The target is a cysteine-rich CPCC domain-containing protein from Pseudomonadota: MTTKKESHLPCPCCESPTIGVRGDYEICPVCGWEDDPVQSDDPTFAGGANQSSLNEARKHWQTTKTKVH

The starting binder is an antibody Fv: VH: QVQLQESGPGLVKPSETLSLTCTVSGFSISSYKWHWVRQAPGKGLEWLGVIDSDGGADYNTPFTSRLTISVDTSKNQFSLKLSSVTAADTAVYYCARRRHKYGLHWGQGTLVTVSS VL: EIVLTQSPDFQSVTPKEKVTITCRASQSVRSILHWYQQKPDQSPKLLIKHATTLQSGIPSRFSGSGSGTDFTLTINSLEAEDAATYYCQQFLSRPLTFGQGTKLEIK

This is the structural model for those sequences.
């Protein structure tokens, strides 16, 4: 019944399965989002590990498919 | 185990450029953003800046005109250059990364002395 | 930038006494405030993460409290090995900033 869990979790920004440990500031290699747990818990918060908020980064990625910085 | 090791000259003359390299082992440098922090003798800790593997850097405001951080992914290294140094730049320099579990995960640190 | 101001800058203390160190932030850091201990010639060592969470392997005599702008590190019964410099650090936003440090010495 229990399957082995894949080692990669979805990126909060682009949803690619690129994150090894949730909330440990790992960079998604697809979209460039740094997995900041504060910005994940508050998607409107800008100026954390990422200059953009998660909401802003999601919109940027959806519009352009270029990395967030 | 992820290890961070600073290297470079321990003595730099005033007005010249301080240059340090951090060698990362245990993980690909592209997996995280990388930080430089320093501490002058007897003083507090000062965050200098951060870089990702694409070369995007963000510098603490006092250093924006003098500091360059760069990355060499083929060597799994990132580097610091601080131009026009004075005695005030004498410090232990640390490379680091963010960890939720550990705050900043630090290298060993290297002392750089600015002296004639 | 978020400025962190510690108090006191320096304190000479007797073993077994209670020590309180404060850190005040110039604007809210929520609870994303860490405490480090640094002994001479060593890298800083994490004591308390997220204002109140004791790091694994740190003695229970250390505790942290606060949120927003006002934070406290407490050592309930000081040991001689606790002589060190203590820093608060906000981990919320760039630039990452540290308090100026509090040096504890044994009388």
């Amino acid at each position: 019944m229990t399957t082995k869990k894949e080692s990669h979790l979805p990126c909060p920004c682009c949803e690619s399965p690129t994150i090894g440990v949730r909330g440990d500031y790992e960079i998604c290699p697809v979209c460039g989002w740094e997995d900041d747990p504060v910005q994940s818990d508050d998607p409107t918060f800008a100026g954390g590990a990422n200059q953009s908020s998660l909401n802003e980064a999601r919109k940027h990625w959806q519009t352009t498919k270029t990395k967030v910085h | 185990q992820v290890q961070l090791q600073e290297s470079g000259p321990g003595l730099v003359k005033p007005s010249e450029t301080l240059s340090l390299t951090c060698t990362v082992s245990g993980f690909s440098i592209s997996s995280y953003k990388w930080h430089w922090v320093r501490q002058a003798p007897g003083k507090g800790l000062e965050w200098l800046g951060v870089i990702d593997s694409d070369g995007g850097a963000d510098y603490n405001t006092p250093f924006t005109s003098r500091l360059t951080i760069s990355v060499d992914t083929s060597k799994n290294q990132f580097s610091l250059k601080l131009s026009s140094v004075t005695a005030a730049d004498t410090a232990v320099y640390y490379c680091a990364r963010r960890r939720h579990k550990y705050g900043l995960h630090w290298g060993q640190g290297t002392l750089v002395t600015v002296s004639s | 930038e978020i400025v962190l101001t510690q108090s006191p800058d320096f304190q000479s203390v007797t073993p077994k006494e209670k020590v309180t160190i404060t850190c005040r932030a110039s604007q809210s850091v929520r609870s994303i405030l860490h405490w480090y201990q640094q002994k001479p010639d060593q890298s800083p060592k994490l004591l308390i993460k997220h204002a109140t969470t004791l790091q694994s392997g740190i003695p229970s005599r250390f505790s942290g409290s606060g949120s927003g702008t006002d934070f406290t590190l407490t050592i309930n019964s000081l040991e001689a090995e606790d002589a060190a410099t203590y820093y608060c650090q906000q981990f919320l936003s760039r630039p990452l900033t540290f308090g100026q440090g509090t040096k504890l010495e044994i009388k």

Numbering is sequential along each chain. Every statement about binding comes from a prediction, and the structures too are computed rather than measured.

The heavy chain meets the target's strands at Tyr25, Glu26, Ile27 and Glu34, and its loops at Asp24, Ala49 and His69. The light chain also reaches Tyr25, and covers helical Val38 and the loop residues Asp42 and Phe45. Each variant is compared with the incumbent, the best design so far.

The first variant combines heavy-chain K33V and D58R. Lys33 lies against target Ile27 and forms a salt bridge with Glu34, while Asp58 only grazes target Gln51. With these mutations, the binder is predicted to bind far less readily, and no reliable pose emerges. Valine cannot pair with a carboxylate, which makes the lost bridge a plausible cause, although either mutation could be responsible.

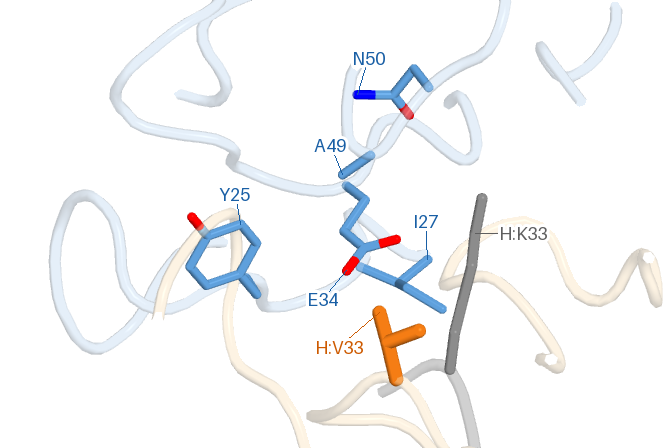
Heavy-chain K33V laid onto the earlier pose, with the old side chain gray, the new one orange, and target Tyr25, Ile27, Glu34, Ala49 and Asn50 blue. Each close-up shows one of several predicted models, with close polar atoms joined by dashes; a bond that most other predictions lack is treated as absent in the text.

Heavy-chain R99Y replaces an arginine that rests on target Asp24 and pairs with its charge. The predicted affinity comes out far behind the incumbent's. The complex cannot be modelled with confidence, but a bulky neutral ring is probably a poor substitute for a flexible cation beside this aspartate.

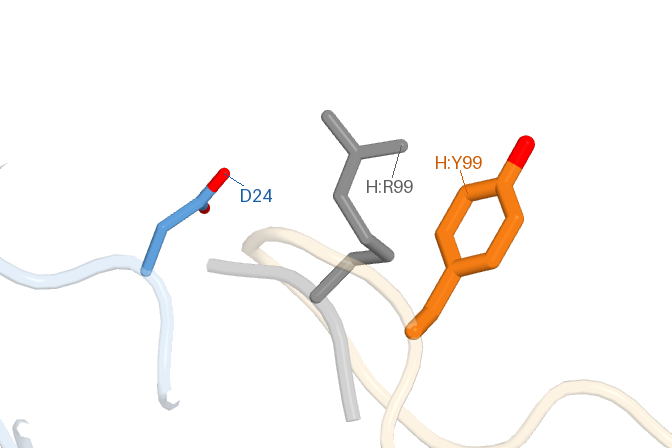
Heavy-chain R99Y beside target Asp24.

Light-chain R30N and S93N come together. Arg30 bridges to target Asp42 and leans on Phe45, whereas Ser93 skims target Gly47 and Gly48. If both are introduced, the predicted verdict is impaired binding. Asn30 makes no lasting contact, and Asn93 only brushes target Phe45 and the glycines. The missing arginine is the likelier cause, though the pair cannot establish that.

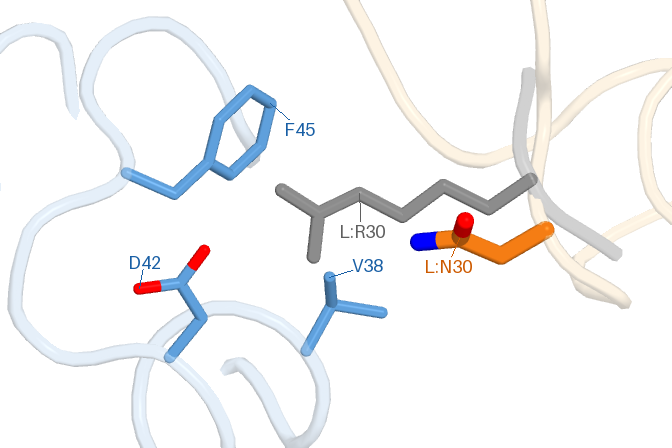
Light-chain R30N with target Val38, Asp42 and Phe45.

Light-chain R30S changes only that arginine, the partner of target Asp42 and Phe45. In the prediction, this variant performs worse than the incumbent. Serine finds no stable contact either, suggesting that the position needs length and positive charge to engage the ring and the acid together.

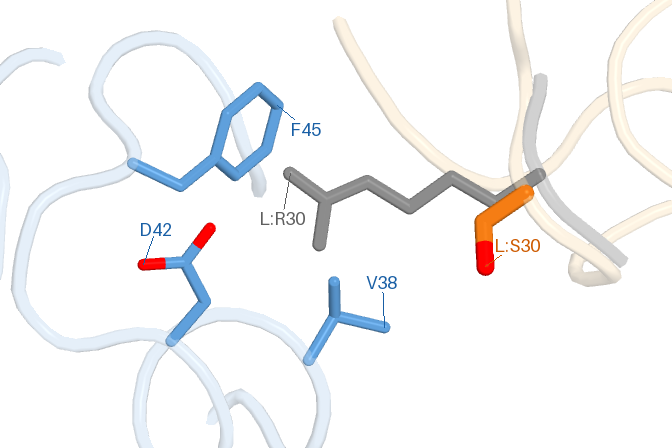
Light-chain R30S with target Val38, Asp42 and Phe45.

Heavy-chain R98S alters a CDR-H3 residue that sits against target Tyr25 and Ala49. The variant is expected to bind far less tightly than the incumbent. Its pose is uncertain, but so short a side chain would presumably leave a gap where the arginine packs.

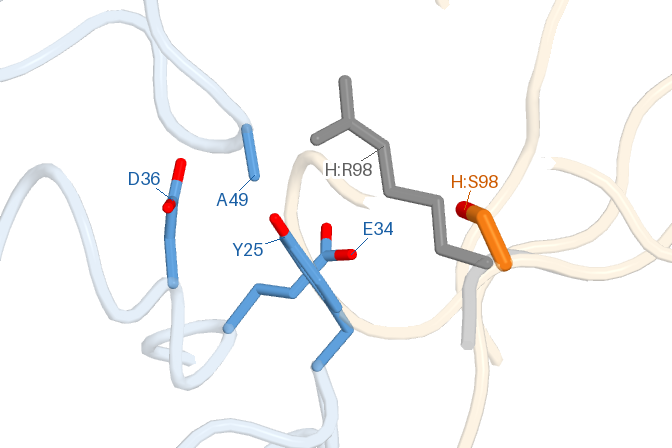
Heavy-chain R98S laid onto the earlier pose, with target Tyr25, Glu34, Asp36 and Ala49.

Light-chain S93I enlarges the serine that skims target Gly47 and Gly48. The binder is predicted to bind about as before, so the incumbent stays. Isoleucine does settle against target Phe45 and Gly47, but this extra hydrophobic contact apparently adds little.

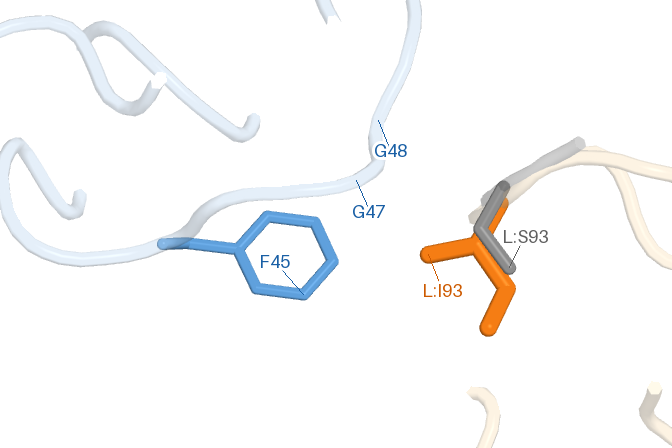
Light-chain S93I near target Phe45, Gly47 and Gly48.

Light-chain F91D puts a small acid in place of a CDR-L3 ring that lies against target Tyr25. Its predicted affinity comes out ahead, and it becomes the incumbent. Asp91 itself hardly reaches target Gly48. Elsewhere, heavy-chain Arg98 gains a salt bridge to target Glu34 and light-chain Leu92 a main-chain hydrogen bond to Gly48, while heavy-chain Arg99 stops packing against Asp24. Removing the ring may let the neighbouring loops seat more comfortably.

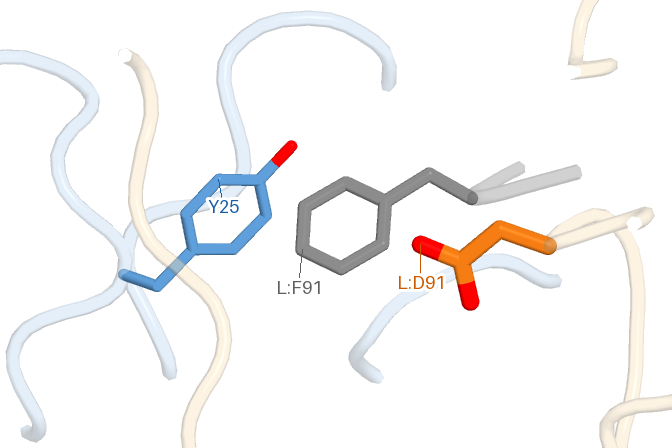
Light-chain F91D beside target Tyr25.

Heavy-chain R98M is paired with light-chain H50W. Arg98 now touches target Tyr25, Ala49 and Glu34, and His50 rests on target Val38. The computed verdict is impairment. The pose shifts, leaving Met98 without a steady partner and Trp50 against target Tyr25. Packing appears elsewhere, but heavy-chain Ser31 and Tyr32 lose their hold on the target strand from Tyr25 to Ile27. Losing the charge or adding the large indole could each drive that rearrangement.

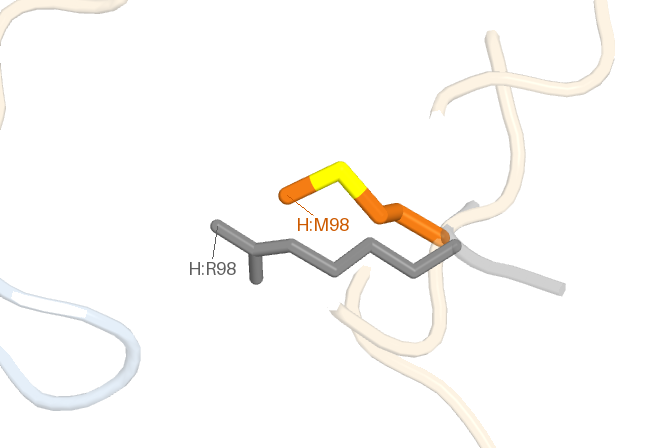
Heavy-chain R98M, with the old binder laid onto the new pose and no target residue close enough to draw.

Heavy-chain Y32V and S53Y remove a ring that lies on target Tyr25 and Glu26 and add one at a position with no regular contact. The variant performs on par with the incumbent in the prediction and is not kept. Val32 retains only target Glu26, Tyr53 hydrogen-bonds to target Lys67, and light-chain Ile32 leaves Val38. A loss and a gain may be cancelling.

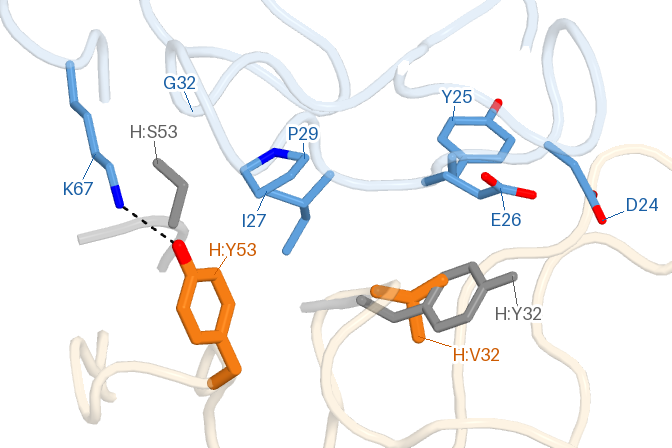
Heavy-chain Y32V and S53Y among target residues including Tyr25, Glu26, Ile27 and Lys67.

Light-chain D91L replaces the aspartate that grazes target Gly48. This variant is expected to bind about as well as the incumbent, which keeps Asp91. Leu91 makes only glancing contact with target Tyr25, and both the heavy-chain Arg98 bridge and the light-chain Leu92 hydrogen bond disappear. The advantage of F91D therefore seems to owe more to removing phenylalanine than to the acid or those bonds.

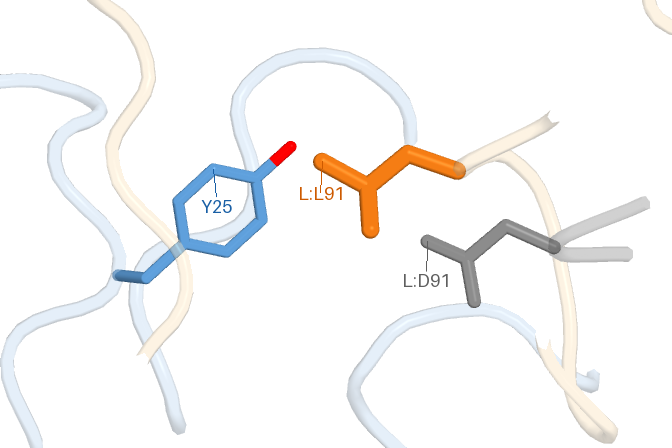
Light-chain D91L beside target Tyr25.

Heavy-chain R97G comes with light-chain R94E. Arg97 forms a salt bridge with target Asp24, and Arg94 lightly touches target Ala49 and Gln51. The binder is now predicted to bind far less readily, with no dependable pose. Shifting the charge negative probably suits this acidic site badly, and glycine may also loosen CDR-H3, but the effects cannot be separated.

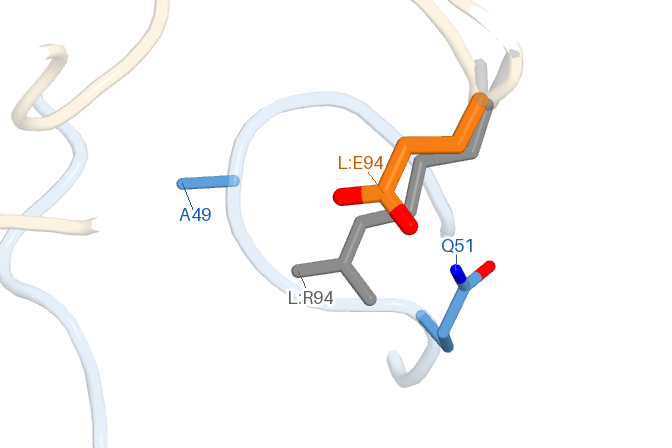
Light-chain R94E laid onto the earlier pose, with target Ala49 and Gln51.

Light-chain R30K and L92N alter residues that both lean on target Phe45. Arg30 also pairs with target Asp42, and the Leu92 backbone bonds to Gly48. The predicted affinity falls far behind the incumbent's. There is no trustworthy pose to inspect. Lysine preserves the charge, so poorer packing around the phenylalanine, from either mutation or both, is a reasonable guess.

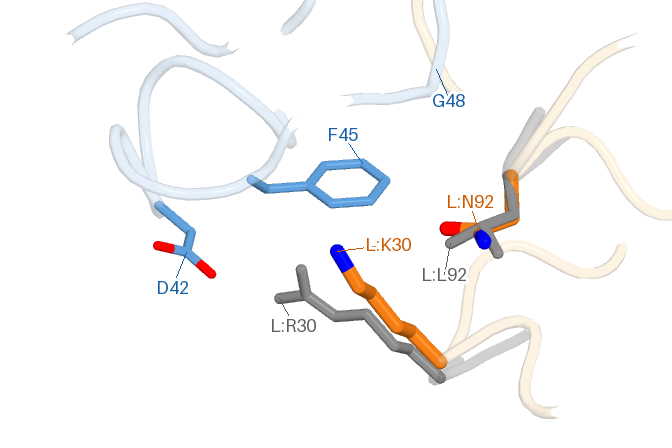
Light-chain R30K and L92N laid onto the earlier pose, with target Asp42, Phe45 and Gly48.

Heavy-chain R98K exchanges one cation for another at the position touching target Tyr25, Ala49 and Glu34. The predicted verdict is severe impairment, and the binder cannot be placed confidently. Charge alone appears insufficient. Taken with the serine and methionine variants, this suggests a need for arginine's reach and its flat guanidinium group, which can pack and donate hydrogen bonds at once.

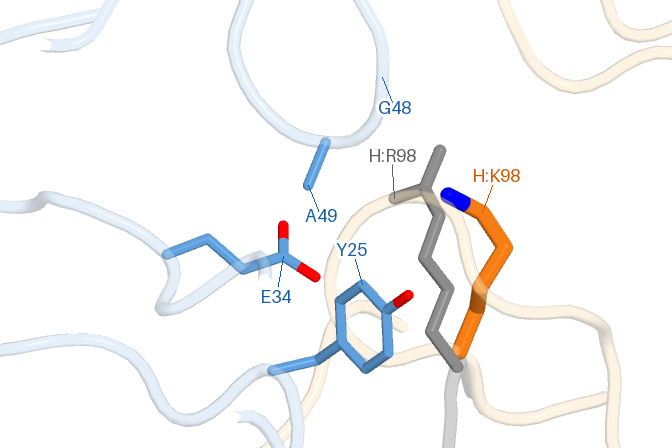
Heavy-chain R98K laid onto the earlier pose, with target Tyr25, Glu34, Gly48 and Ala49.

Heavy-chain D58L swaps the acid that grazes target Gln51 for a hydrophobic side chain. Its modelled performance is level with the incumbent's, and Asp58 stays. Leucine touches that glutamine just as lightly, so little seems to depend on this contact.

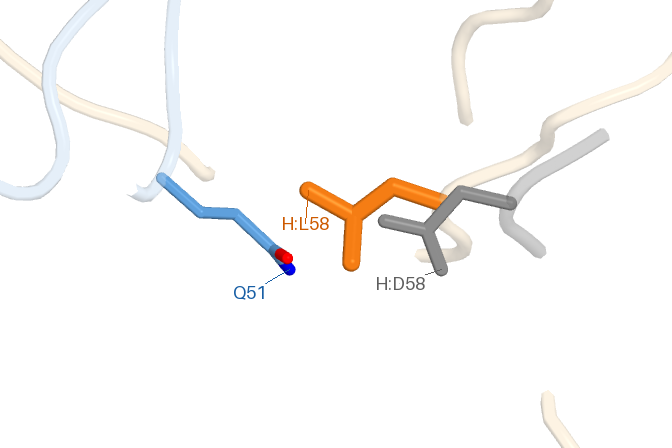
Heavy-chain D58L beside target Gln51.

Heavy-chain D52R reverses the charge of a CDR-H2 residue with no consistent target contact. The variant is expected to bind more tightly and becomes the incumbent. Arg52 lies against target Ile27 and Gly32 and hydrogen-bonds to the backbones of Gly32 and Val68. Its length probably spans a gap that aspartate cannot, outweighing the loss of the heavy-chain Arg97 bridge to target Asp24 and of light-chain Ile32 packing against Val38.

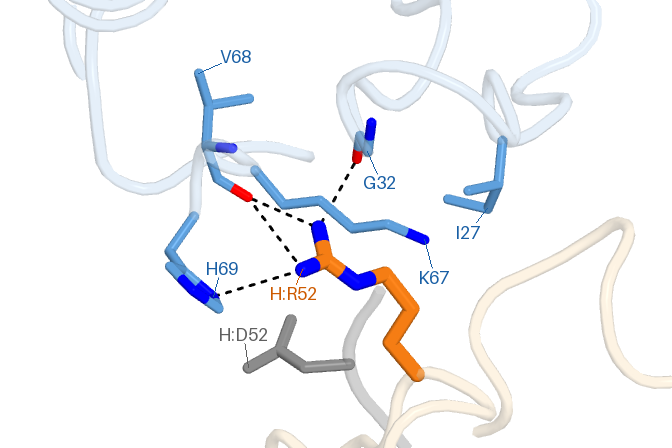
Heavy-chain D52R with target Ile27, Gly32, Lys67, Val68 and His69.

Heavy-chain K33R and G56N are made together. Lys33 contacts target Ile27, bridges to Glu34 and bonds to the Ala49 backbone, while Gly56 has no settled partner. The binder is predicted to bind more readily, and both mutations are carried forward. Arg33 gives up target Ile27, keeps Glu34 and Ala49, and adds a hydrogen bond to Asn50. Asn56 both packs against target His69 and hydrogen-bonds to it. A richer polar network is the likely benefit, with each mutation's share unknown.

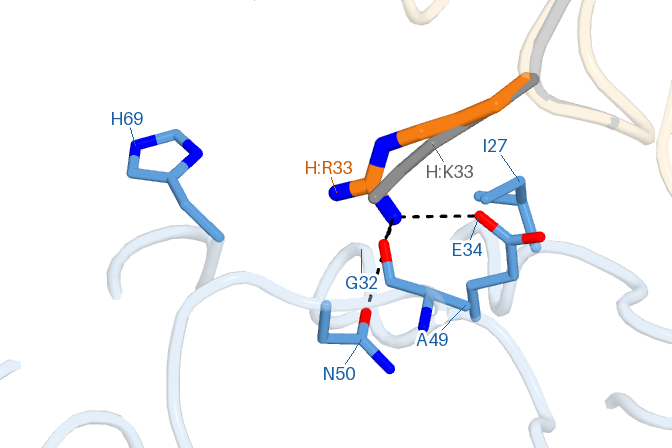
Heavy-chain K33R among target residues including Ile27, Glu34, Ala49 and Asn50.

Light-chain L92K and S93T change the leucine that engages target Phe45 and Gly48 and the serine that skims Gly48. The predicted affinity comes out even, leaving the incumbent in place. Lys92 preserves both the packing and the main-chain bond, while Thr93 makes no persistent contact. Lysine's methylene chain can apparently stand in for leucine against the ring.

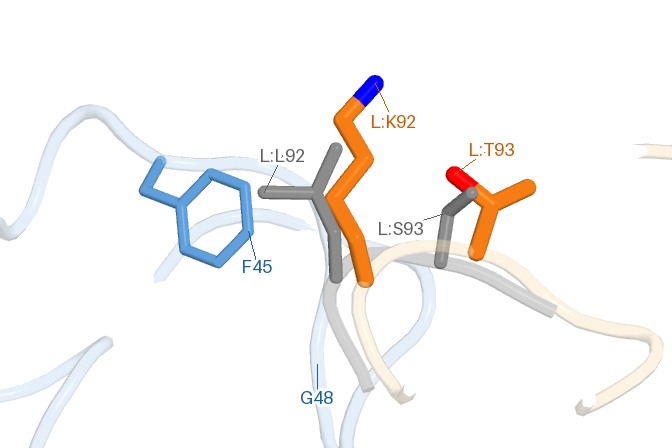
Light-chain L92K and S93T with target Phe45 and Gly48.

Heavy-chain Y32L puts an aliphatic side chain where the ring lies on target Tyr25 and Glu26. The computed verdict is weaker binding. Leu32 only brushes those residues and target Ile27. Heavy-chain Asn56 loses its hydrogen bond to His69, although light-chain Arg94 gains a main-chain bond to target Gly47. Tyrosine probably covers the strand better, which fits the earlier Y32V result if S53Y compensates there.

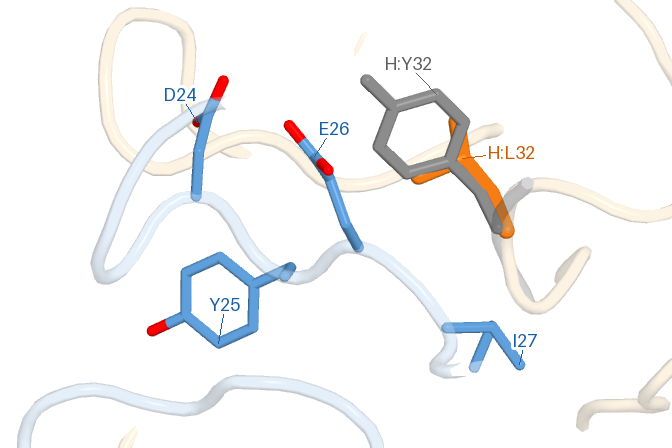
Heavy-chain Y32L with target Asp24, Tyr25, Glu26 and Ile27.

The best design overall carries heavy-chain K33R, D52R and G56N with light-chain F91D. It is predicted to bind far better than the start, and its interface is modelled with confidence.

Its sequence is: VH: QVQLQESGPGLVKPSETLSLTCTVSGFSISSYRWHWVRQAPGKGLEWLGVIRSDGNADYNTPFTSRLTISVDTSKNQFSLKLSSVTAADTAVYYCARRRHKYGLHWGQGTLVTVSS VL: EIVLTQSPDFQSVTPKEKVTITCRASQSVRSILHWYQQKPDQSPKLLIKHATTLQSGIPSRFSGSGSGTDFTLTINSLEAEDAATYYCQQDLSRPLTFGQGTKLEIK

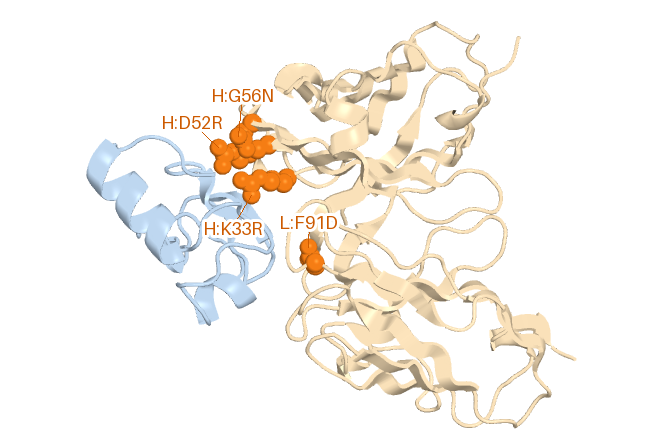
The whole final complex, with the target pale blue, the binder pale orange and the side chains that differ from the start as orange spheres.

The predictions favor a binder that brings arginines to this target's acids and exposed backbone. In the heavy chain, that means Arg98 against target Tyr25, Ala49 and Glu34, Arg33 at Glu34, Ala49 and Asn50, and Arg52 reaching the Gly32 and Val68 backbones. Heavy-chain Asn56, tested only alongside Arg33, supplies a polar partner for target His69. The strand from target Tyr25 to Ile27 is best served by a ring at heavy-chain position 32, next to the main-chain bond from Ser31.

In the light chain, they favor Arg30 at target Asp42 and Phe45, a side chain with enough aliphatic surface at position 92 to cover Phe45, and something smaller than phenylalanine at position 91. Light-chain position 93 and heavy-chain position 58 tolerate the single mutations tried.

The changes to avoid are replacing heavy-chain Arg98, even with lysine, shortening light-chain Arg30, and combining heavy-chain R97G with light-chain R94E. Tyrosine at heavy-chain position 99 is also strongly disfavored in the starting design, although Arg99 is not among the final interface's main contacts.